Interviewer: The target is an anti-sigma factor antagonist from Actinomycetes.

Target sequence: MTPAGEIDHDTGQALRQTLDASSGAPRPRIVVDLSRVTFMDSTGINIFIAAHRNLTEADGWIRLAAPGEAVMRTLQIVGVDAVIDCRETLHQALSD

Starting minibinder: SFYREATDLVAQANADLPNDVLRGIAAGKITDPKVRKKAEDVVAKWERKAKKISPRLAKILRKRTKLLKDLVESSAN

Co-folded model of the target and the binder:
């Protein structure tokens, strides 16, 4: 799945709904392509944390792929990369 | 478990960071002194928290604290 632009309170609901729908499969495995995302606020970060919890409970996983420099700084300072697998490229995130 | 506790720590970090600080983080520079002060307060909060949690979780917290502190310090110049 490939969100774009800013992920905040106003735009995050569609992303949340898509992640919720995808988590219904057995052992759900979701890759989120962040290459078109320019910014995330606390709402956007919470959406990924919630998805991580839900997918882990279902014996699946979520991976974040190809974050830009700004988004990667945010992920690192919040510490998301310590708990959610963040891959430098979409290809790496889809592998294995 | 450790990973559940680590996830909770990350969720708490996200709650500690106001959106104006988050925009500065994304930009790589915090130019407004009022926003920089907010970021300094968060650094102090996280340094205190790191003393009160397990060493394994503290390692995660200290890593992100250093990154935020370095950003704040580089922004002051």

Every structure and change in binding here is predicted, not measured.

In the binder's second helix, Ala26 rests against the target's Phe39 and Ala70, and its backbone hydrogen-bonds to Arg73. Does mutating alanine 26 to isoleucine hurt or help?

Designer: It hurts predicted binding, so the starting design remains our reference, the best so far. Isoleucine keeps Phe39 and Arg73 but loses Ala70, and binder Arg23 loses its salt bridge to target Glu6. The branched side chain probably crowds this spot and displaces the helix.

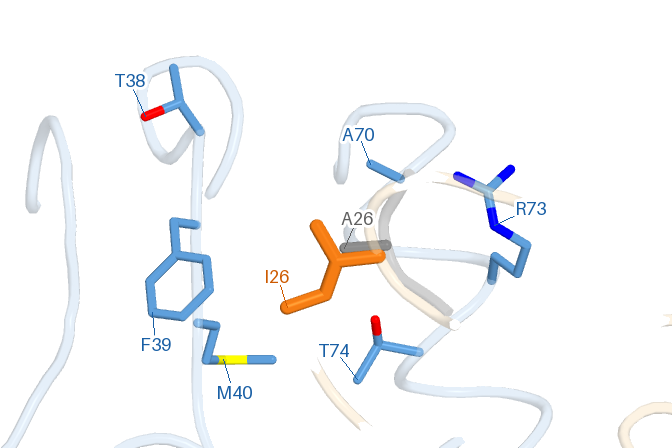
Alanine 26 to isoleucine, with the old side chain gray, the new one orange, and target residues including Phe39, Ala70 and Arg73 blue. These views use one predicted model apiece and draw its polar contacts as dashes; the text follows the consensus of the predictions, so the two can differ.

Interviewer: Tyr3, in the binder's first helix, has no lasting target contact. Would tyrosine 3 to proline bind more weakly or more strongly?

Designer: More strongly, by prediction, and this candidate becomes the reference. Proline makes no lasting contact either, so the interface doesn't explain the gain. Proline is often comfortable in a helix's first turn, which may matter.

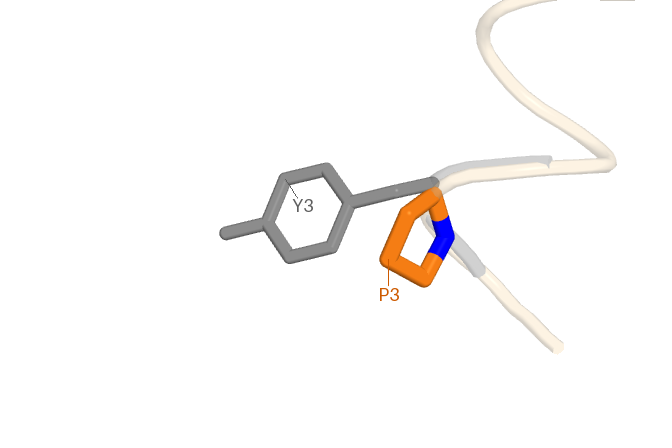
Tyrosine 3 to proline, with no target residue near enough to show.

Interviewer: Asn19, in the binder's second helix, touches target Asp41 and hydrogen-bonds to Ser42's side chain and backbone. What does asparagine 19 to aspartate do?

Designer: Predicted binding is essentially unchanged, so asparagine stays. Aspartate keeps the bond to the serine side chain, loses the backbone one, and brings a negative charge near Asp41, apparently at little cost.

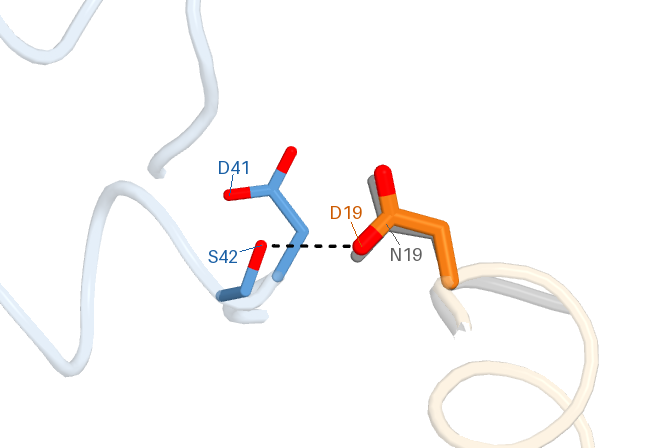
Asparagine 19 to aspartate, beside target Asp41 and Ser42.

Interviewer: Val10, in the binder's first helix, nestles among target Ile49, Val78, Gly79, Val80 and Val83. Would valine 10 to glutamate hurt the grip?

Designer: Yes, it greatly weakens predicted binding. Glutamate retains only Gly79 and Val83. It likely pays for both lost packing and a charge placed in a hydrophobic patch.

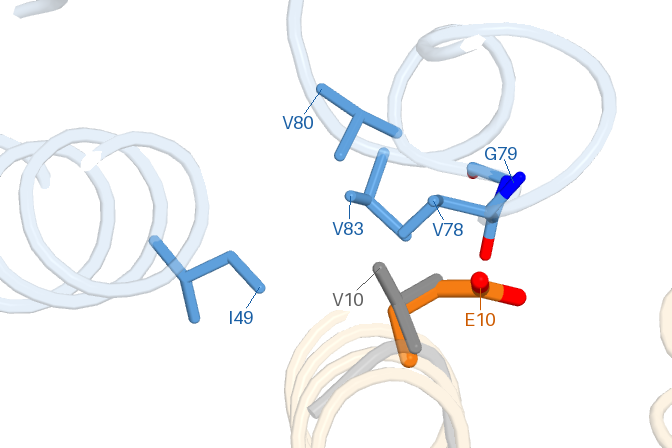
Valine 10 to glutamate, among target Ile49, Val78, Gly79, Val80 and Val83.

Interviewer: Arg64, in the binder's fourth helix, lies against target Ile77 and hydrogen-bonds to Val78's backbone. With arginine 64 to tyrosine, is the complex more or less stable?

Designer: About equally stable in the model, so the reference stands. Tyrosine covers target Ile77, Val78 and Gly79 without the hydrogen bond. Broader packing may make up for that loss.

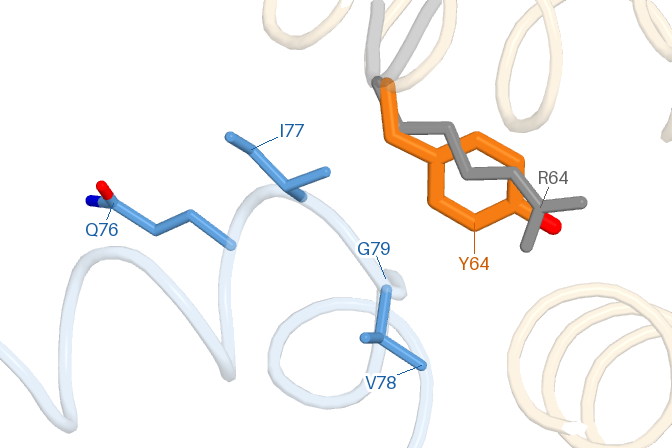
Arginine 64 to tyrosine, along target Gln76 through Gly79.

Interviewer: Leu68, in the same binder helix, also meets target Ile77. Does leucine 68 to histidine help or hurt?

Designer: It hurts, according to the prediction. Histidine still reaches Ile77, but binder Leu67 loses that contact, and binder Ile25 leaves target Thr74. A polar ring probably fits this hydrophobic cluster less well.

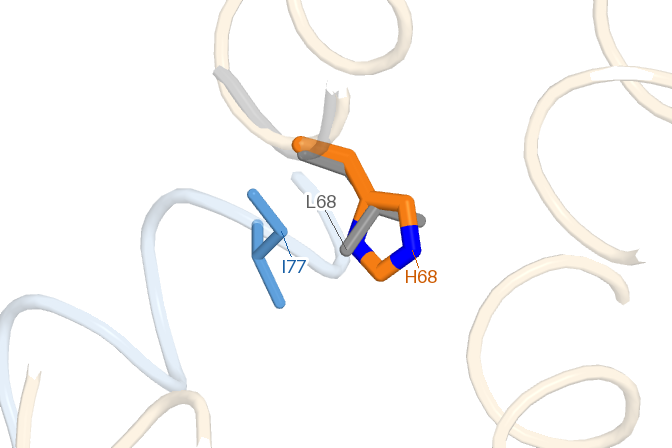
Leucine 68 to histidine, next to target Ile77.

Interviewer: Ala11, in the binder's first helix, sits against target Ile49. Would alanine 11 to valine bind more weakly or more strongly than the reference?

Designer: Probably neither; the predictions are roughly equal, and alanine stays. Valine only grazes target Ile49 and Arg53, so its extra bulk seems to add no useful packing.

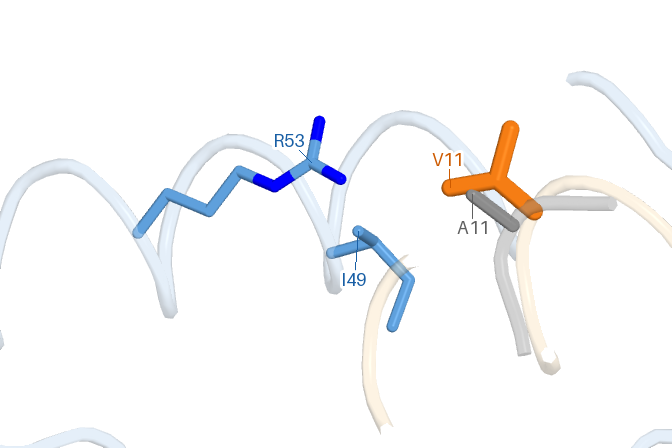
Alanine 11 to valine, near target Ile49 and Arg53.

Interviewer: Arg23, in the binder's second helix, forms a salt bridge with target Glu6 and leans on Phe39. What follows from arginine 23 to valine?

Designer: Predicted binding becomes far weaker. The candidate has no reliable placement on the target, so I can't describe new contacts. Presumably valine lacks both the charge for Glu6 and the reach for Phe39.

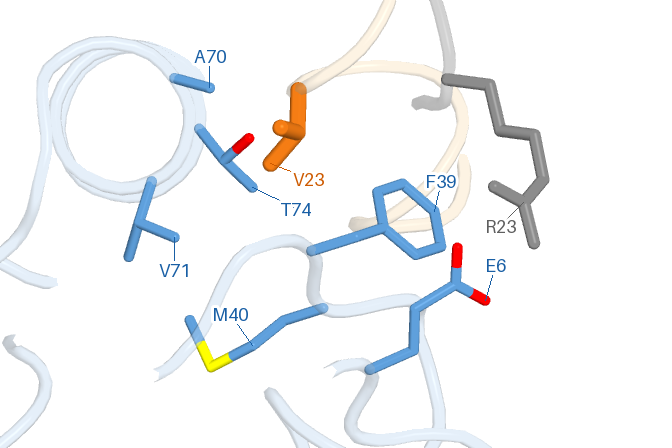
Arginine 23 to valine, overlaid on the reference's pose near target residues including Glu6 and Phe39.

Interviewer: In the reference, binder Ala26 touches target Phe39 and bonds through its backbone to Arg73. Would alanine 26 to tryptophan hurt the grip?

Designer: Yes, binding is expected to weaken. Tryptophan keeps those contacts, adds target Thr38 and Ala70, and even hydrogen-bonds to Thr38's backbone, while binder Asn19 leaves target Asp41. Since isoleucine also loses, this position seems to suit a small residue, whatever contacts a large one adds.

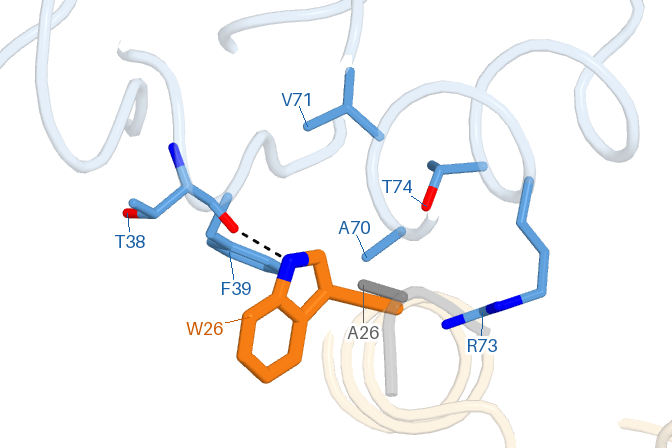
Alanine 26 to tryptophan, with target residues including Thr38, Phe39, Ala70 and Arg73.

Interviewer: Ala6, in the binder's first helix, just brushes target Val83. Would alanine 6 to glycine make the complex more or less stable?

Designer: Less stable, the model says. Glycine brushes Val83 too, so the contacts offer no explanation. Its flexibility may destabilize the helix.

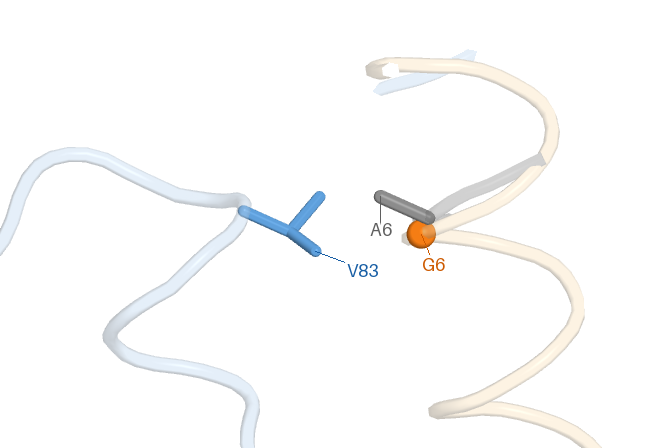
Alanine 6 to glycine, near target Val83.

Interviewer: Ile25, in the binder's second helix, lies against target Arg73, Thr74 and Ile77, with a backbone hydrogen bond to Arg73. Does isoleucine 25 to tryptophan hurt or help?

Designer: Neither, by prediction, so isoleucine stays. Tryptophan holds Arg73 and Ile77 and adds a bond to Arg73's backbone, while binder Leu22 takes over Thr74. Other contacts shift, and the gains and losses appear to cancel.

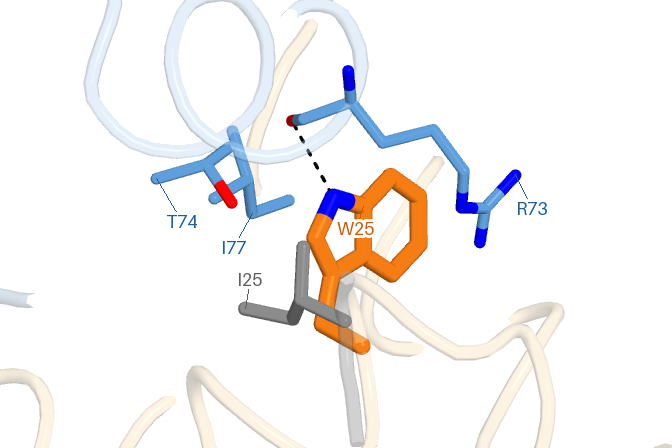
Isoleucine 25 to tryptophan, against target Arg73, Thr74 and Ile77.

Interviewer: Back to binder Arg23, partner of target Glu6 and Phe39. Would arginine 23 to serine give weaker or stronger binding?

Designer: Weaker, the prediction says. Serine has no salt bridge and hardly reaches Phe39, and binder Asn19 loses contact with target Asp41 and the Ser42 backbone. As with valine, the missing length and charge are the likely cause.

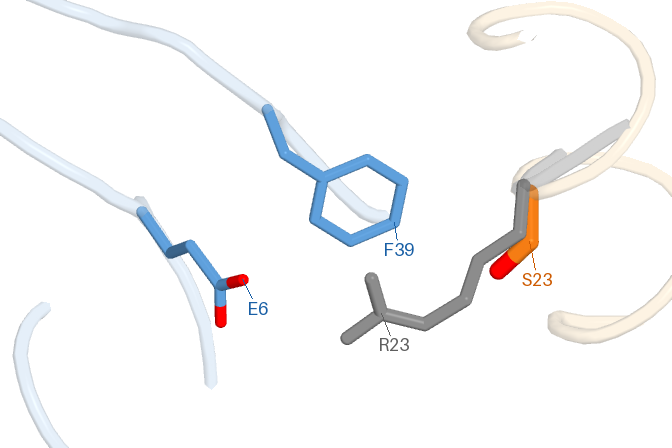
Arginine 23 to serine, facing target Glu6 and Phe39.

Interviewer: Binder Ala6 has only its glancing contact with target Val83. What consequence does alanine 6 to leucine have?

Designer: Computed binding becomes stronger, and Leu6 joins Pro3 in the reference. Leucine settles against target Ala82 and Val83, probably covering hydrophobic surface that alanine and glycine cannot. Elsewhere, binder Thr7, Asn14 and Trp46 gain contacts with target Val83, Val78 and Ile77 respectively, while binder Arg64 leaves Ile77 and Val78.

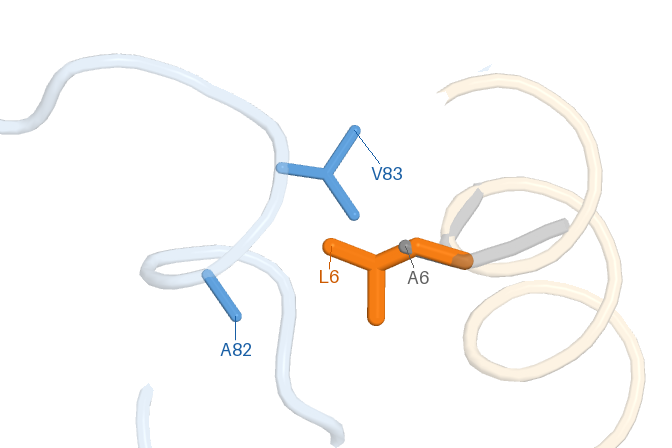
Alanine 6 to leucine, beside target Ala82 and Val83.

Interviewer: Binder Asn19 now simply rests against target Asp41. Would asparagine 19 to histidine hurt the grip?

Designer: No, predicted binding holds steady, and the reference is unchanged. Histidine keeps Asp41 and also reaches target Phe39, but that contact seems to add little.

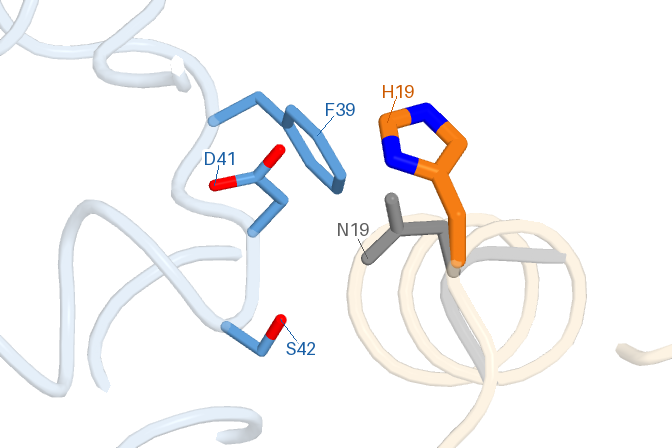
Asparagine 19 to histidine, near target Phe39, Asp41 and Ser42.

Interviewer: Binder Ile25 still spans target Arg73, Thr74 and Ile77. With isoleucine 25 to serine, is the complex more or less stable?

Designer: Less stable, as modelled. Serine keeps only the backbone hydrogen bond to Arg73. Given that tryptophan is tolerated, the position appears to need hydrophobic bulk more than one exact shape.

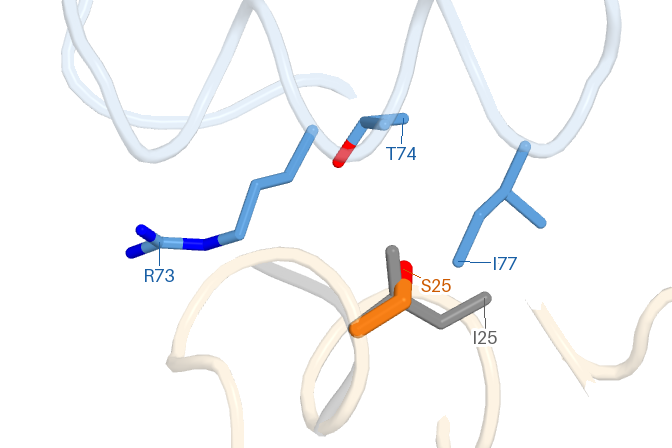
Isoleucine 25 to serine, facing target Arg73, Thr74 and Ile77.

Interviewer: Take binder Asn19 again, against target Asp41. Does asparagine 19 to glutamate help or hurt?

Designer: Neither, in the prediction, so it isn't kept. Glutamate hydrogen-bonds to the side chain and backbone of target Ser42, which may offset the repulsion from nearby Asp41.

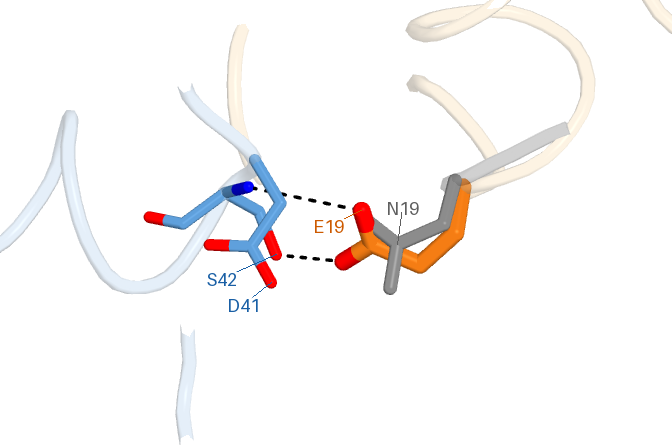
Asparagine 19 to glutamate, beside target Asp41 and Ser42.

Interviewer: Leu17, in a binder loop, skims target Val78. Would leucine 17 to isoleucine bind more weakly or more strongly?

Designer: Probably neither; computed binding is about equal, and leucine stays. Isoleucine touches Val78 just as lightly, so swapping similar residues at this margin likely changes little.

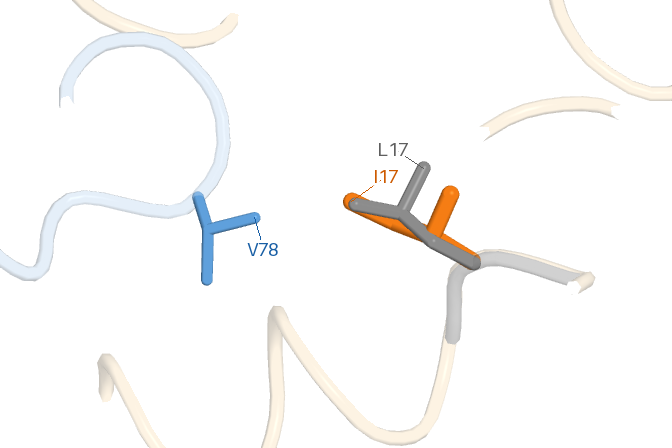
Leucine 17 to isoleucine, near target Val78.

Interviewer: Binder Arg64 now hydrogen-bonds to the backbone of target Gln76, touches Gly79 and forms a salt bridge with Asp81. What does arginine 64 to lysine do?

Designer: Nothing appreciable to predicted binding, so the reference stands. Lysine gives up both polar interactions and lies along target Ile77, Val78 and Gly79. As with tyrosine, the packing may be an even trade.

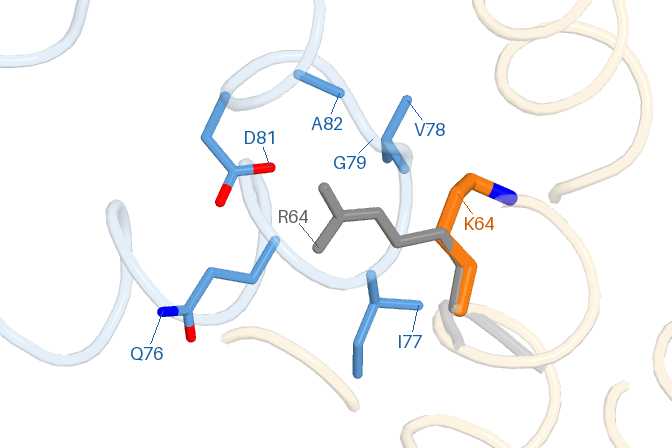
Arginine 64 to lysine, with target residues including Gln76 through Gly79 and Asp81.

Interviewer: Starting from that same arginine, engaged with target Gln76, Gly79 and Asp81, would arginine 64 to glutamine hurt the grip?

Designer: No, it improves predicted binding and becomes the reference. Glutamine lies along target Ile77, Val78 and Gly79, as tyrosine and lysine do, but also hydrogen-bonds to the backbones of Ile77 and Val78. A helix's end exposes backbone groups that need partners, and the amide probably satisfies them well enough to outweigh the lost salt bridge.

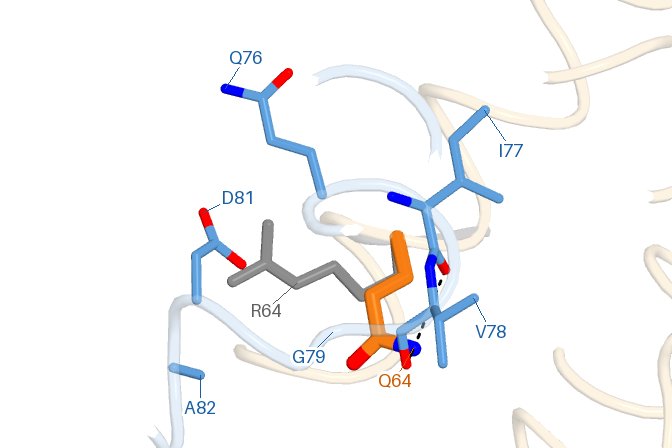
Arginine 64 to glutamine, with target residues including Ile77, Val78, Gly79 and Asp81.

Interviewer: Which candidate ranks highest overall?

Designer: The one combining tyrosine 3 to proline, alanine 6 to leucine and arginine 64 to glutamine. It is predicted to bind far better than the start, and its interface is modelled with confidence.

Its sequence: SFPRELTDLVAQANADLPNDVLRGIAAGKITDPKVRKKAEDVVAKWERKAKKISPRLAKILRKQTKLLKDLVESSAN

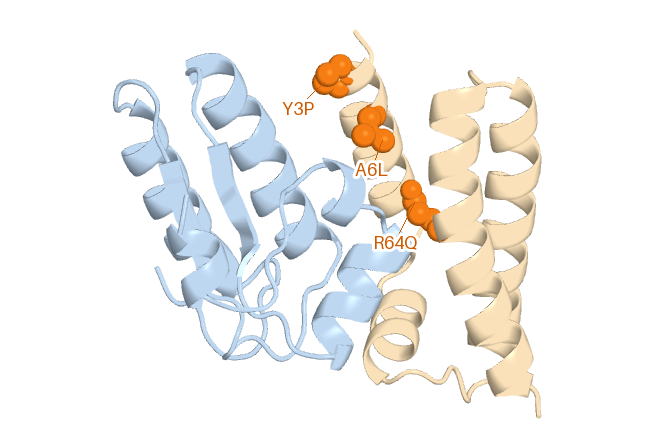
The whole final complex, with the target pale blue, the binder pale orange, and side chains that differ from the start as orange spheres.

Interviewer: So what does this target want from a binder?

Designer: The predictions favor hydrophobic cover for the target's stretch from Ile77 to Val83. On the binder, that means leucine at 6, valine at 10, a substantial nonpolar side chain at 25 and leucine at 68. They also favor well-placed polar partners: binder Arg23 for target Glu6 and Phe39, and binder Gln64 for the target backbone at Ile77 and Val78. Binder position 26 does best small, and proline at 3 is favored without any steady contact.

They disfavor glutamate at binder position 10 and valine at 23 most strongly, followed by serine at 23 or 25, histidine at 68, bulk at 26 and glycine at 6. Position 19 accepts several polar residues, and 11 and 17 accept conservative mutations, all without predicted gain.